# Substitutions in a minibinder against a Chloroflexota metallopeptidase family protein

Target sequence: MTLARSKPEFERLVAAALRGMPARFRRFLEKENVVVMVERRPSRAKLLSMGMNPDRETLFGLYEGVPRTQRLSNYNMALPDKITIYQEPLEDEYPGQAALKEQVRRTVLHEVAHFFGIDDDELDRMGWH

Starting minibinder, 83 residues: MSELENLFALEEDDVVLLVVEASSEEELFEILRENGIDPEAVEKILSGESEGPLEAVSSDGKRFLVVRVHKKGDYYVILAKEV

The two are predicted to dock like this:
């Protein structure tokens, strides 16, 4: 907490992590209307809705989206899918600047994997952490 | 210099998430071949002949263990590990 960055400073760190990825990845996010956002922490209600214990568990990131098959057929546009990166959980676990930047990058990739339908069991088996 | 690249990879250590935009399996396999990737492992997993993992080799000689292949919207998603 006392070593926490301002939200704009953390957002710059997230932006730097995205710029370190292939240019096609950024074009993909734009094409698919996926936004990457920062929040201070996941709400208690959100953790509960996911079957988690908010007194013991938290999230570094979260992908949220509406499958194309569930969208209304007459809409020309859909609401953007969202990848949220949670500042406080990450800073609490990774207080050093270099470690934090690396973990932000890994968190973004993790949530992109979820966007593509790769579940946590598969990521754990591959050692993607 | 090709401007019509329907494939990109996200890499973390030895893990590769390969994303291919294709409307059919035949188009997927063509794109993989054009990018120097033998589609046999991906084909066997998609057809259900194998549940994986299966080894694949790219034209640059790198070896990959293909763990999962599935379709998400307009994309085929290939999860692999370099070996």
């Amino acid at each position: 907490m006392t070593l926490a960055r301002s939200k704009p400073e953390f957002e710059r760190l997230v932006a730097a992590a995205l710029r370190g990825m292939p240019a096609r990845f950024r074009r993909f996010l734009e094409k698919e209307n996926v936004v990457v956002m920062v929040e201070r922490r996941p709400s208690r209600a959100k953790l509960l809705s996911m079957g988690m214990n908010p007194d013991r568990e938290t999230l570094f990131g979260l992908y949220e989206g509406v499958p194309r098959t569930q969208r209304l057929s007459n809409y020309n546009m859909a609401l953007p899918d969202k990848i949220t990166i949670y500042q406080e959980p990450l800073e609490d676990e990774y207080p050093g600047q270099a470690a934090l930047k690396e973990q932000v990058r890994r968190t973004v990739l993790h949530e992109v994997a979820h966007f593509f339908g790769i579940d946590d069991d598969e990521l754990d088996r591959m050692g993607w952490h | 210099m090709s401007e019509l690249e329907n494939l990109f990879a996200l890499e973390e250590d030895d893990v590769v998430l390969l994303v291919v935009e294709a409307s059919s399996e035949e188009e997927l396999f063509e794109i993989l071949r054009e990018n120097g990737i033998d589609p046999e492992a991906v084909e066997k997993i998609l057809s259900g002949e194998s549940e994986g993992p299966l080894e694949a080799v790219s034209s640059d000689g790198k070896r990959f263990l293909v763990v999962r292949v599935h379709k998400k919207g307009d994309y085929y998603v290939i999860l692999a590990k370099e070996v």

The site on the target, a metallopeptidase family protein from unclassified Chloroflexota, is largely helical. Its hydrophobic residues include Phe25, Phe28, Leu109, Phe116, Met126 and Trp128, accompanied by charged ones such as Lys31, Arg106 and Glu122. The binder meets them with four β-strands.

All complexes here are computed models, and the binding outcomes are predictions drawn from them, not measurements. Each mutant is compared with the parent sequence, the best design up to that point.

## p.Glu12Lys, p.Arg68Pro and p.Tyr75Trp

This mutant performs about like the starting design in silico and is not kept. Binder Lys12 gives up glutamate's salt bridges to target Arg105 and Arg106, while Pro68 only grazes target Glu122. Binder Trp75 gains target Phe25 but loses the hydrogen bond to Glu32. The pose shifts, and gains may offset losses.

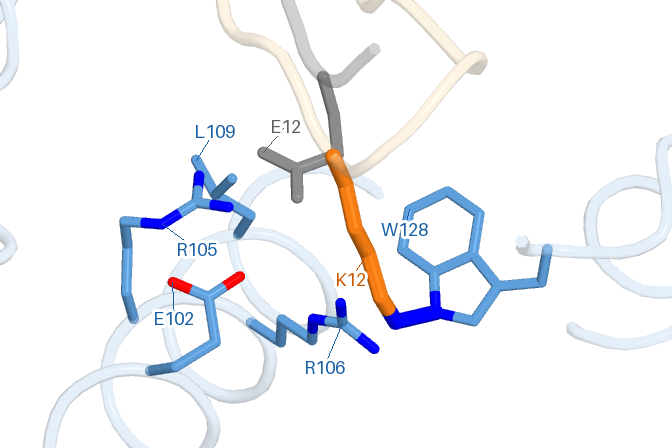
Close-up of p.Glu12Lys near target Arg105, Arg106 and Trp128, with the old side chain gray, the new one orange and target residues blue. Dashes in these pictures mark polar contacts in a single prediction; only those that persist from model to model count as bonds in the text.

## p.Glu11Gln and p.Val15Leu

Predicted binding is essentially unchanged, so the parent sequence stays. Binder residue 11 hardly meets the target as either side chain, and Leu15 rests against target Met126 and Trp128 just as valine does.

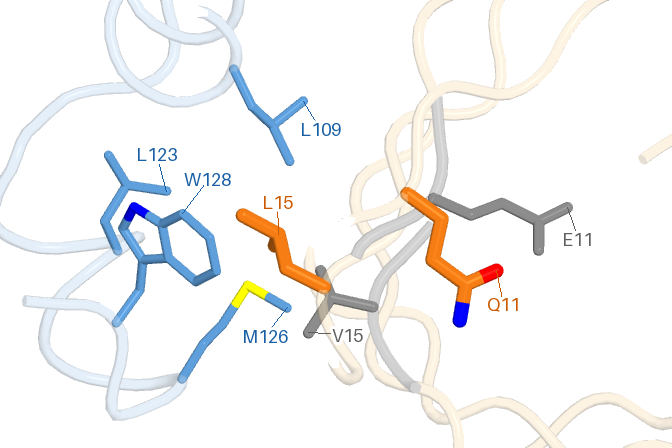
Binder p.Val15Leu and p.Glu11Gln with target Leu109, Met126 and Trp128.

## p.Glu12Val and p.His70Asn

This pair is expected to enhance affinity and becomes the parent sequence. Binder Val12 forfeits two salt bridges but still lies against target Arg106, Leu109 and Trp128, and it removes a negative charge near target Glu102. A compact nonpolar group may suit that partly hydrophobic surface. Binder Asn70 preserves histidine's hydrogen bond to the target Phe116 backbone, and binder Glu11 gains a backbone hydrogen bond to target Arg105.

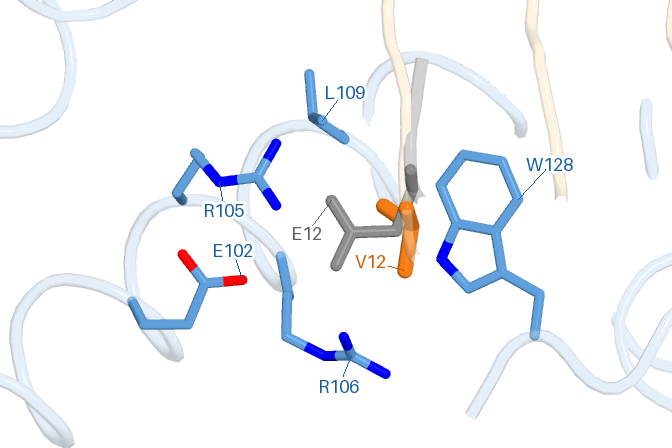
Binder p.Glu12Val with target Glu102, Arg105, Arg106, Leu109 and Trp128.

## p.Val77Ala and p.Val83Ile

The mutant outperforms the parent sequence in silico, and both substitutions are carried forward. Binder Ala77 still touches target Phe116, while residue 83 has no steady target contact before or after. Binder Leu79 now reaches target Trp128, so the smaller alanine may let the sheet settle, though neither substitution is tested alone.

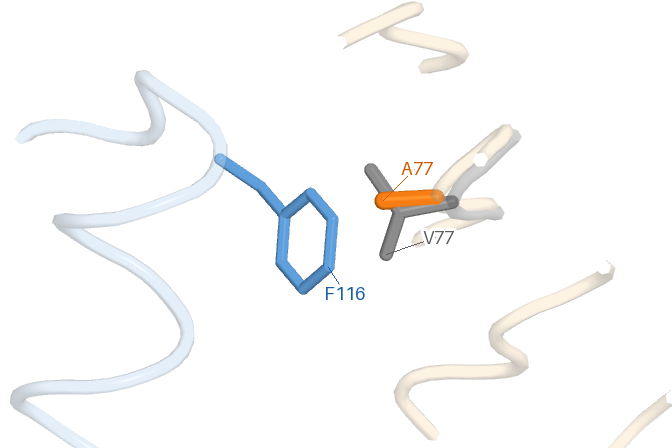
Binder p.Val77Ala beside target Phe116.

## p.Val12Gln and p.Lys81Phe

This mutant is a poorer predicted binder and is dropped. Binder Gln12 keeps valine's contacts with target Arg106 and Trp128 but places a polar amide there. Binder Phe81 touches target Met126 without lysine's hydrogen bond to its backbone. Either change could be responsible.

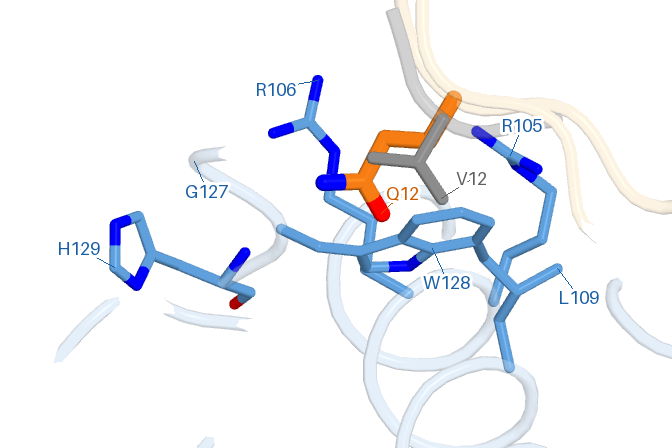
Binder p.Val12Gln with target Arg106, Leu109 and Trp128.

## p.Glu5Asp and p.Ala77Pro

These substitutions are predicted to impair binding and are set aside. In a binder loop, Asp5 trades a backbone hydrogen bond with target Arg24 for a salt bridge with Arg27. Binder Pro77 still meets target Phe116, but proline lacks the amide hydrogen used in strand pairing. A distorted sheet could explain why binder Lys72 loses target Tyr63 and binder Leu79 loses target Trp128.

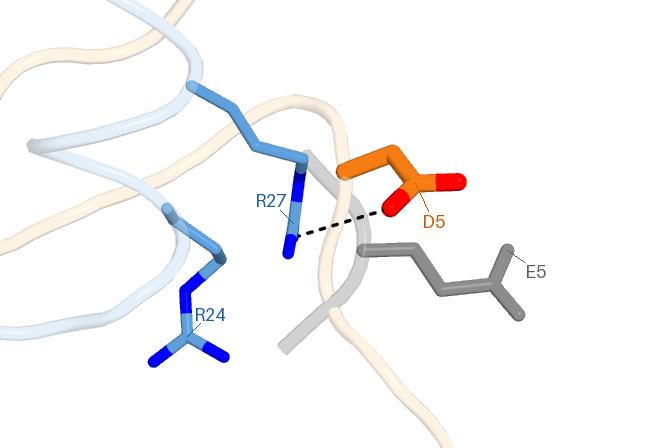
Binder p.Glu5Asp with target Arg24 and Arg27.

## p.Glu11Lys and p.Asn70His

The mutant is level with the parent sequence by the score and is not adopted. Binder residue 11 keeps its backbone hydrogen bond to target Arg105 despite the charge reversal. Restored binder His70 adds packing against target Phe116 and Ile118 and a hydrogen bond to Glu122, with no net benefit. This hints that Val12 matters more than Asn70 in their joint gain.

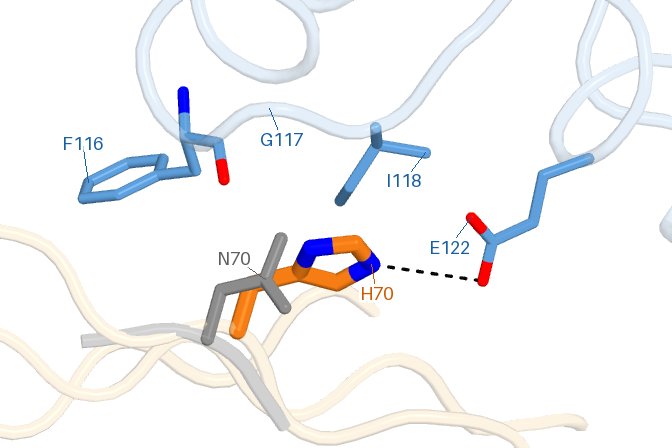
Binder p.Asn70His with target Phe116, Ile118 and Glu122.

## p.Glu11Val and p.Val12Glu

This pair underperforms in silico, leaving the parent sequence in place. Binder Glu12 forms a salt bridge with target Arg106 and a hydrogen bond with Trp128, but Val11 loses the backbone hydrogen bond to target Arg105. The new polar contacts may not repay that loss and the cost of stripping water from a carboxylate.

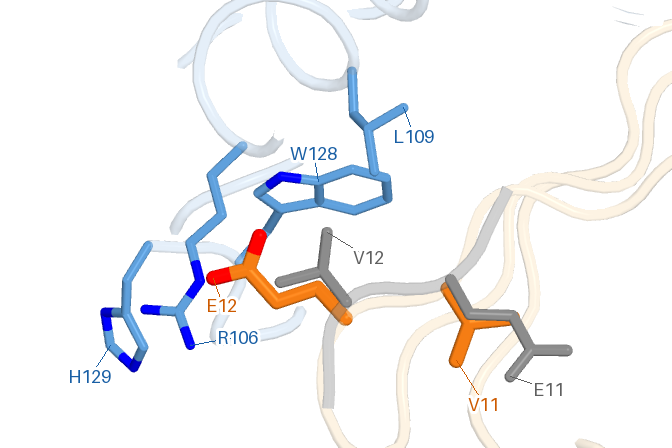
Binder p.Val12Glu and p.Glu11Val with target Arg106, Leu109 and Trp128.

## p.Asp13Leu, p.Lys72Glu and p.Leu79Lys

Together these are expected to reduce affinity sharply, and none is kept. Binder Leu13 cannot make aspartate's salt bridge to target Arg106. Binder Glu72 loses lysine's hydrogen bonds to target Tyr63 and the Phe115 backbone, as a carboxylate cannot donate them. Binder Lys79 pairs with target Asp120 but abandons leucine's packing on Glu122, Met126 and Trp128. With three regions weakened, the blame cannot be divided.

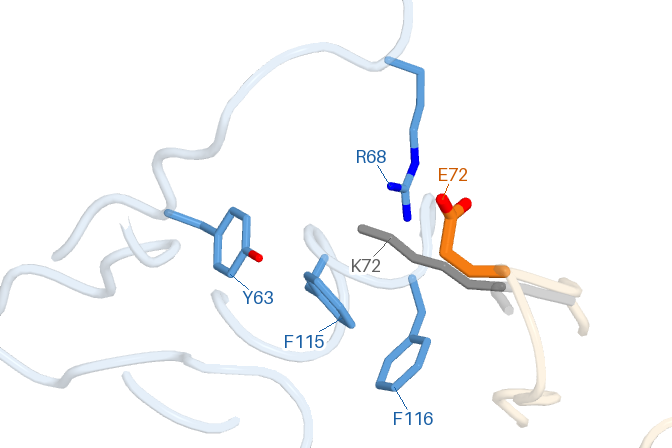
Binder p.Lys72Glu with target Tyr63, Phe115 and Phe116.

## p.Leu17Asn and p.Leu79Val

The mutant is far inferior by the score and is discarded. Its placement on the target is too uncertain to read new contacts. In the parent sequence, binder Leu17 covers target Ala113 and Trp128, and Leu79 covers target Ile118, Glu122, Met126 and Trp128. Making one polar and the other shorter plausibly undermines this hydrophobic cluster.

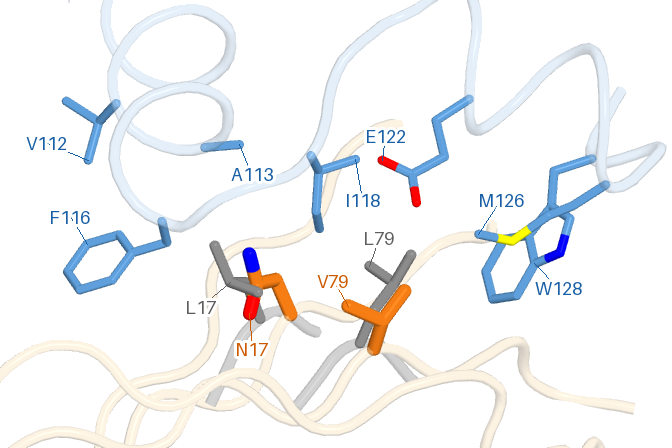
Binder p.Leu79Val and p.Leu17Asn with target Ala113, Ile118, Met126 and Trp128.

## p.Leu17Ile and p.Arg68Leu

Expected affinity is about the same, and the parent sequence stands. Binder Ile17 keeps target Ala113 and Trp128 and adds Ile118. Binder Leu68 also reaches target Ile118 but loses the Glu122 salt bridge. Binder Leu10 and Leu79 each shed some packing, which may cancel the gains.

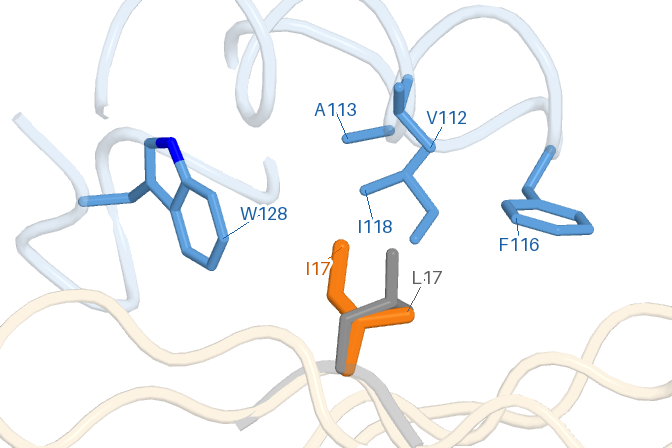
Binder p.Leu17Ile with target Ala113, Ile118 and Trp128.

## p.Val19Leu, p.Ile31Val and p.Arg68Lys

This mutant is a better predicted binder and becomes the parent sequence. The longer binder Leu19 spans target Phe28 and Phe116, where valine reaches only Phe116. Binder Lys68 keeps the salt bridge to target Glu122, and helical binder residue 31 makes no lasting target contact in either form. Binder Glu21 gains a salt bridge with target Arg27. Fuller packing against the aromatic rings is a plausible cause, though Leu19 is not isolated.

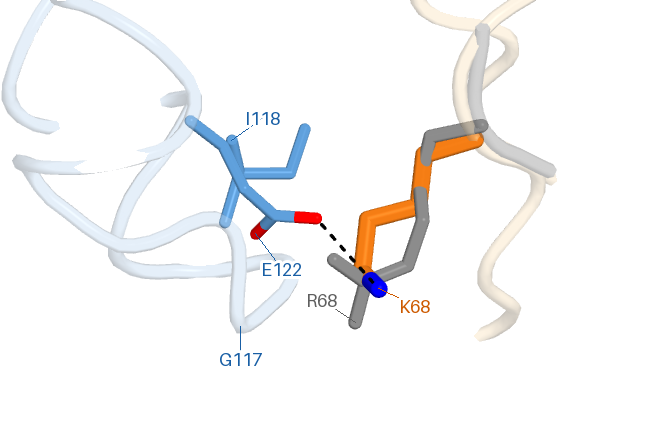
Binder p.Arg68Lys with target Ile118 and Glu122.

## p.Val15Leu and p.Lys81Tyr

The pair is predicted to impair binding and is not retained. Binder Leu15 keeps target Met126 but loses Trp128. Binder Tyr81 swaps the hydrogen bond to the target Met126 backbone for one to the Glu122 backbone, and leans on Arg125. The pose shifts, pulling binder Phe8 off target Arg24 and Phe28. Since Leu15 is tolerated in an earlier mutant, Tyr81 is the likelier cause.

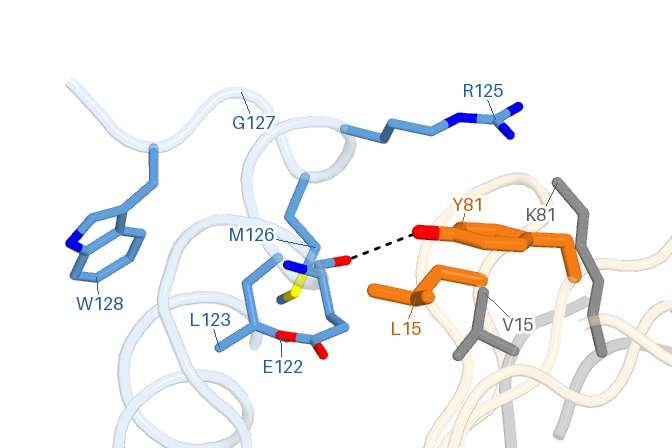
Binder p.Val15Leu and p.Lys81Tyr with target Glu122, Arg125, Met126 and Trp128.

## p.Val15Met and p.Asp74Leu

This mutant underperforms by a wide margin in silico and is dropped. Binder Met15 retains target Trp128 but loses Met126. In a binder loop, Leu74 gives up aspartate's salt bridge to target Lys31 and backbone hydrogen bond to Glu32. Binder Phe8, Glu11 and Val12 also lose contacts, suggesting a disturbance across the interface.

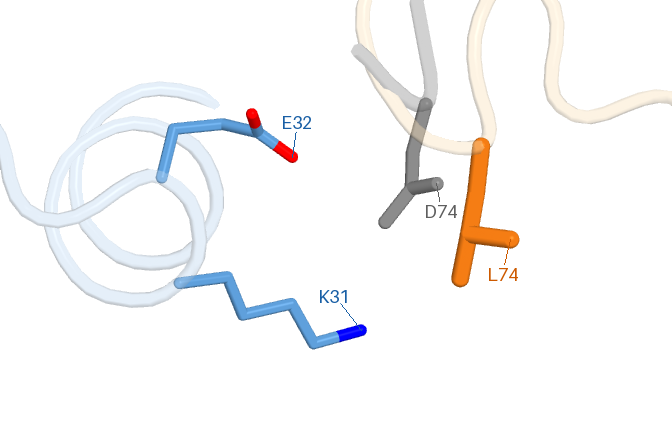
Binder p.Asp74Leu with target Lys31 and Glu32.

## p.Phe8Leu and p.Val15Phe

The mutant is a comparable predicted binder, so the parent sequence remains. Binder Leu8 keeps target Arg24 and Phe25, exchanging Phe28 for Pro22. Binder Phe15 keeps target Met126 and Trp128 and adds Gly127. Both positions seem to accept some variation in hydrophobic size.

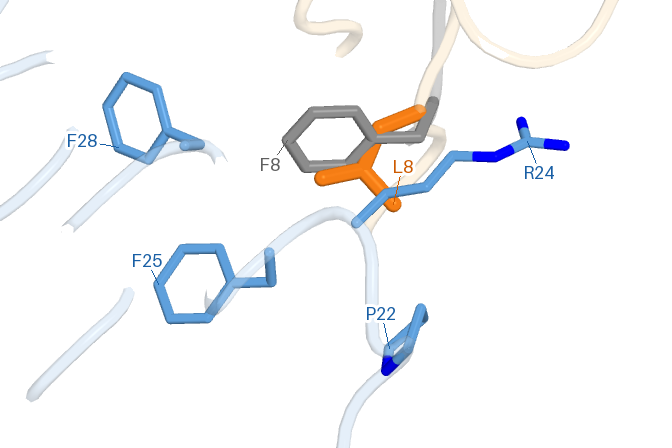
Binder p.Phe8Leu with target Pro22, Arg24, Phe25 and Phe28.

## p.Asp74Arg, p.Ala80Phe and p.Lys81Arg

These substitutions are expected to reduce affinity greatly and are discarded. No reliable bound arrangement emerges, so explanations are tentative. Binder Arg74 would bring a positive charge to target Lys31, formerly aspartate's partner. Binder Phe80 adds bulk where alanine only brushes target Met126, and Arg81 replaces the lysine bonded to that residue's backbone.

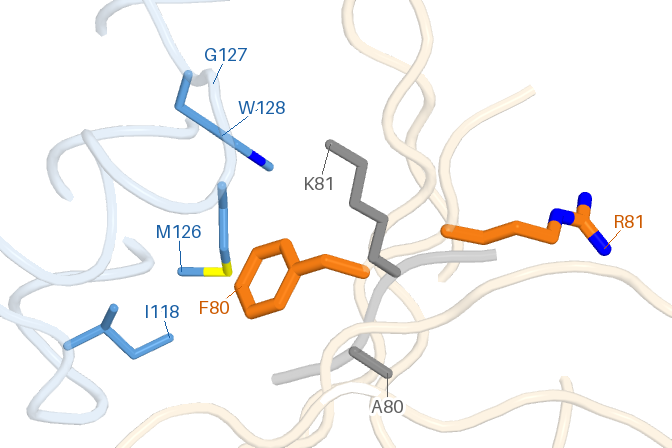
Binder p.Ala80Phe and p.Lys81Arg with target Met126 and Trp128.

## p.Val12Ile and p.Leu19Phe

This mutant is a much poorer predicted binder and is not kept. Binder Ile12 retains target Arg106 but loses Leu109 and Trp128. Binder Phe19 keeps target Phe116 and trades Phe28 for Phe25 and Val112. Binder Phe8 and Leu10 lose their contacts with target Phe28 and Phe25, respectively, so the extra bulk may displace the first strand.

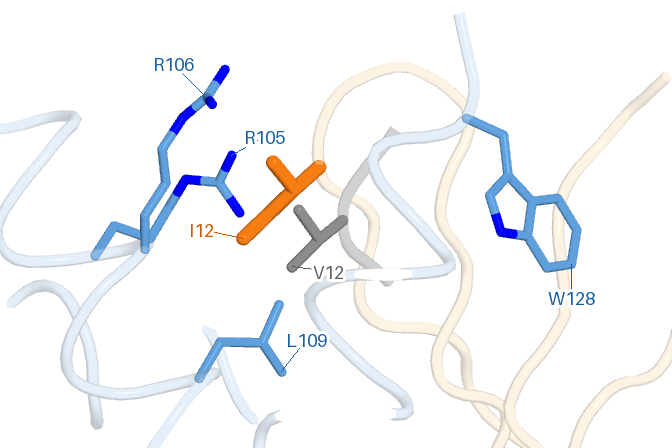
Binder p.Val12Ile with target Arg106, Leu109 and Trp128.

## The final design

The best design carries p.Glu12Val, p.Val19Leu, p.Ile31Val, p.Arg68Lys, p.His70Asn, p.Val77Ala and p.Val83Ile. It far outperforms the starting design in silico, and its interface is modelled with confidence.

Final sequence: MSELENLFALEVDDVVLLLVEASSEEELFEVLRENGIDPEAVEKILSGESEGPLEAVSSDGKRFLVVKVNKKGDYYAILAKEI

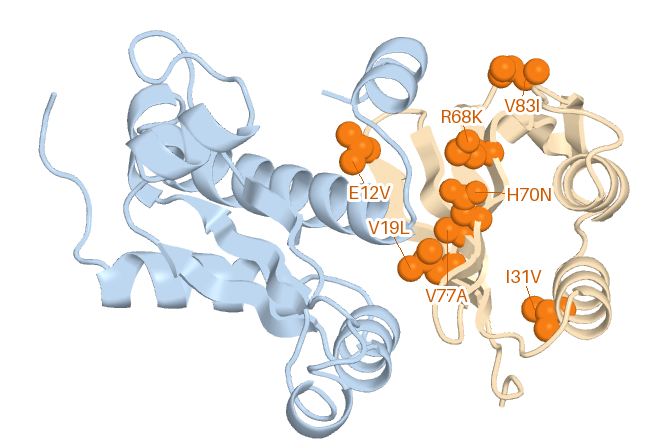
The final complex, with the target pale blue, the binder pale orange and side chains that differ from the start as orange spheres.

## What this target wants from a binder

The predictions favor a hydrophobic sheet face with closely fitted side chains. Binder Phe8, Leu10, Leu19, Tyr75 and the small Ala77 cover the target surface around Phe25, Phe28 and Phe116. Binder Val12, Val15, Leu17 and Leu79 cover the region around target Leu109, Met126 and Trp128. Leucine at binder position 8, phenylalanine at 15 and isoleucine at 17 appear tolerated.

Around that face, the models favor keeping binder Asp13 opposite target Arg106, Glu21 and Asp74 opposite target Lys31, and Lys72 and Lys81 as hydrogen-bond donors to the target backbone. Binder positions 68 and 70 look more permissive.

Because every mutant combines substitutions, the cautions are inferences. The predictions argue against polar residues at binder positions 17 and 79, proline at 77, replacing Lys72, Asp74 or Lys81, and enlarging Val12 and Leu19 together.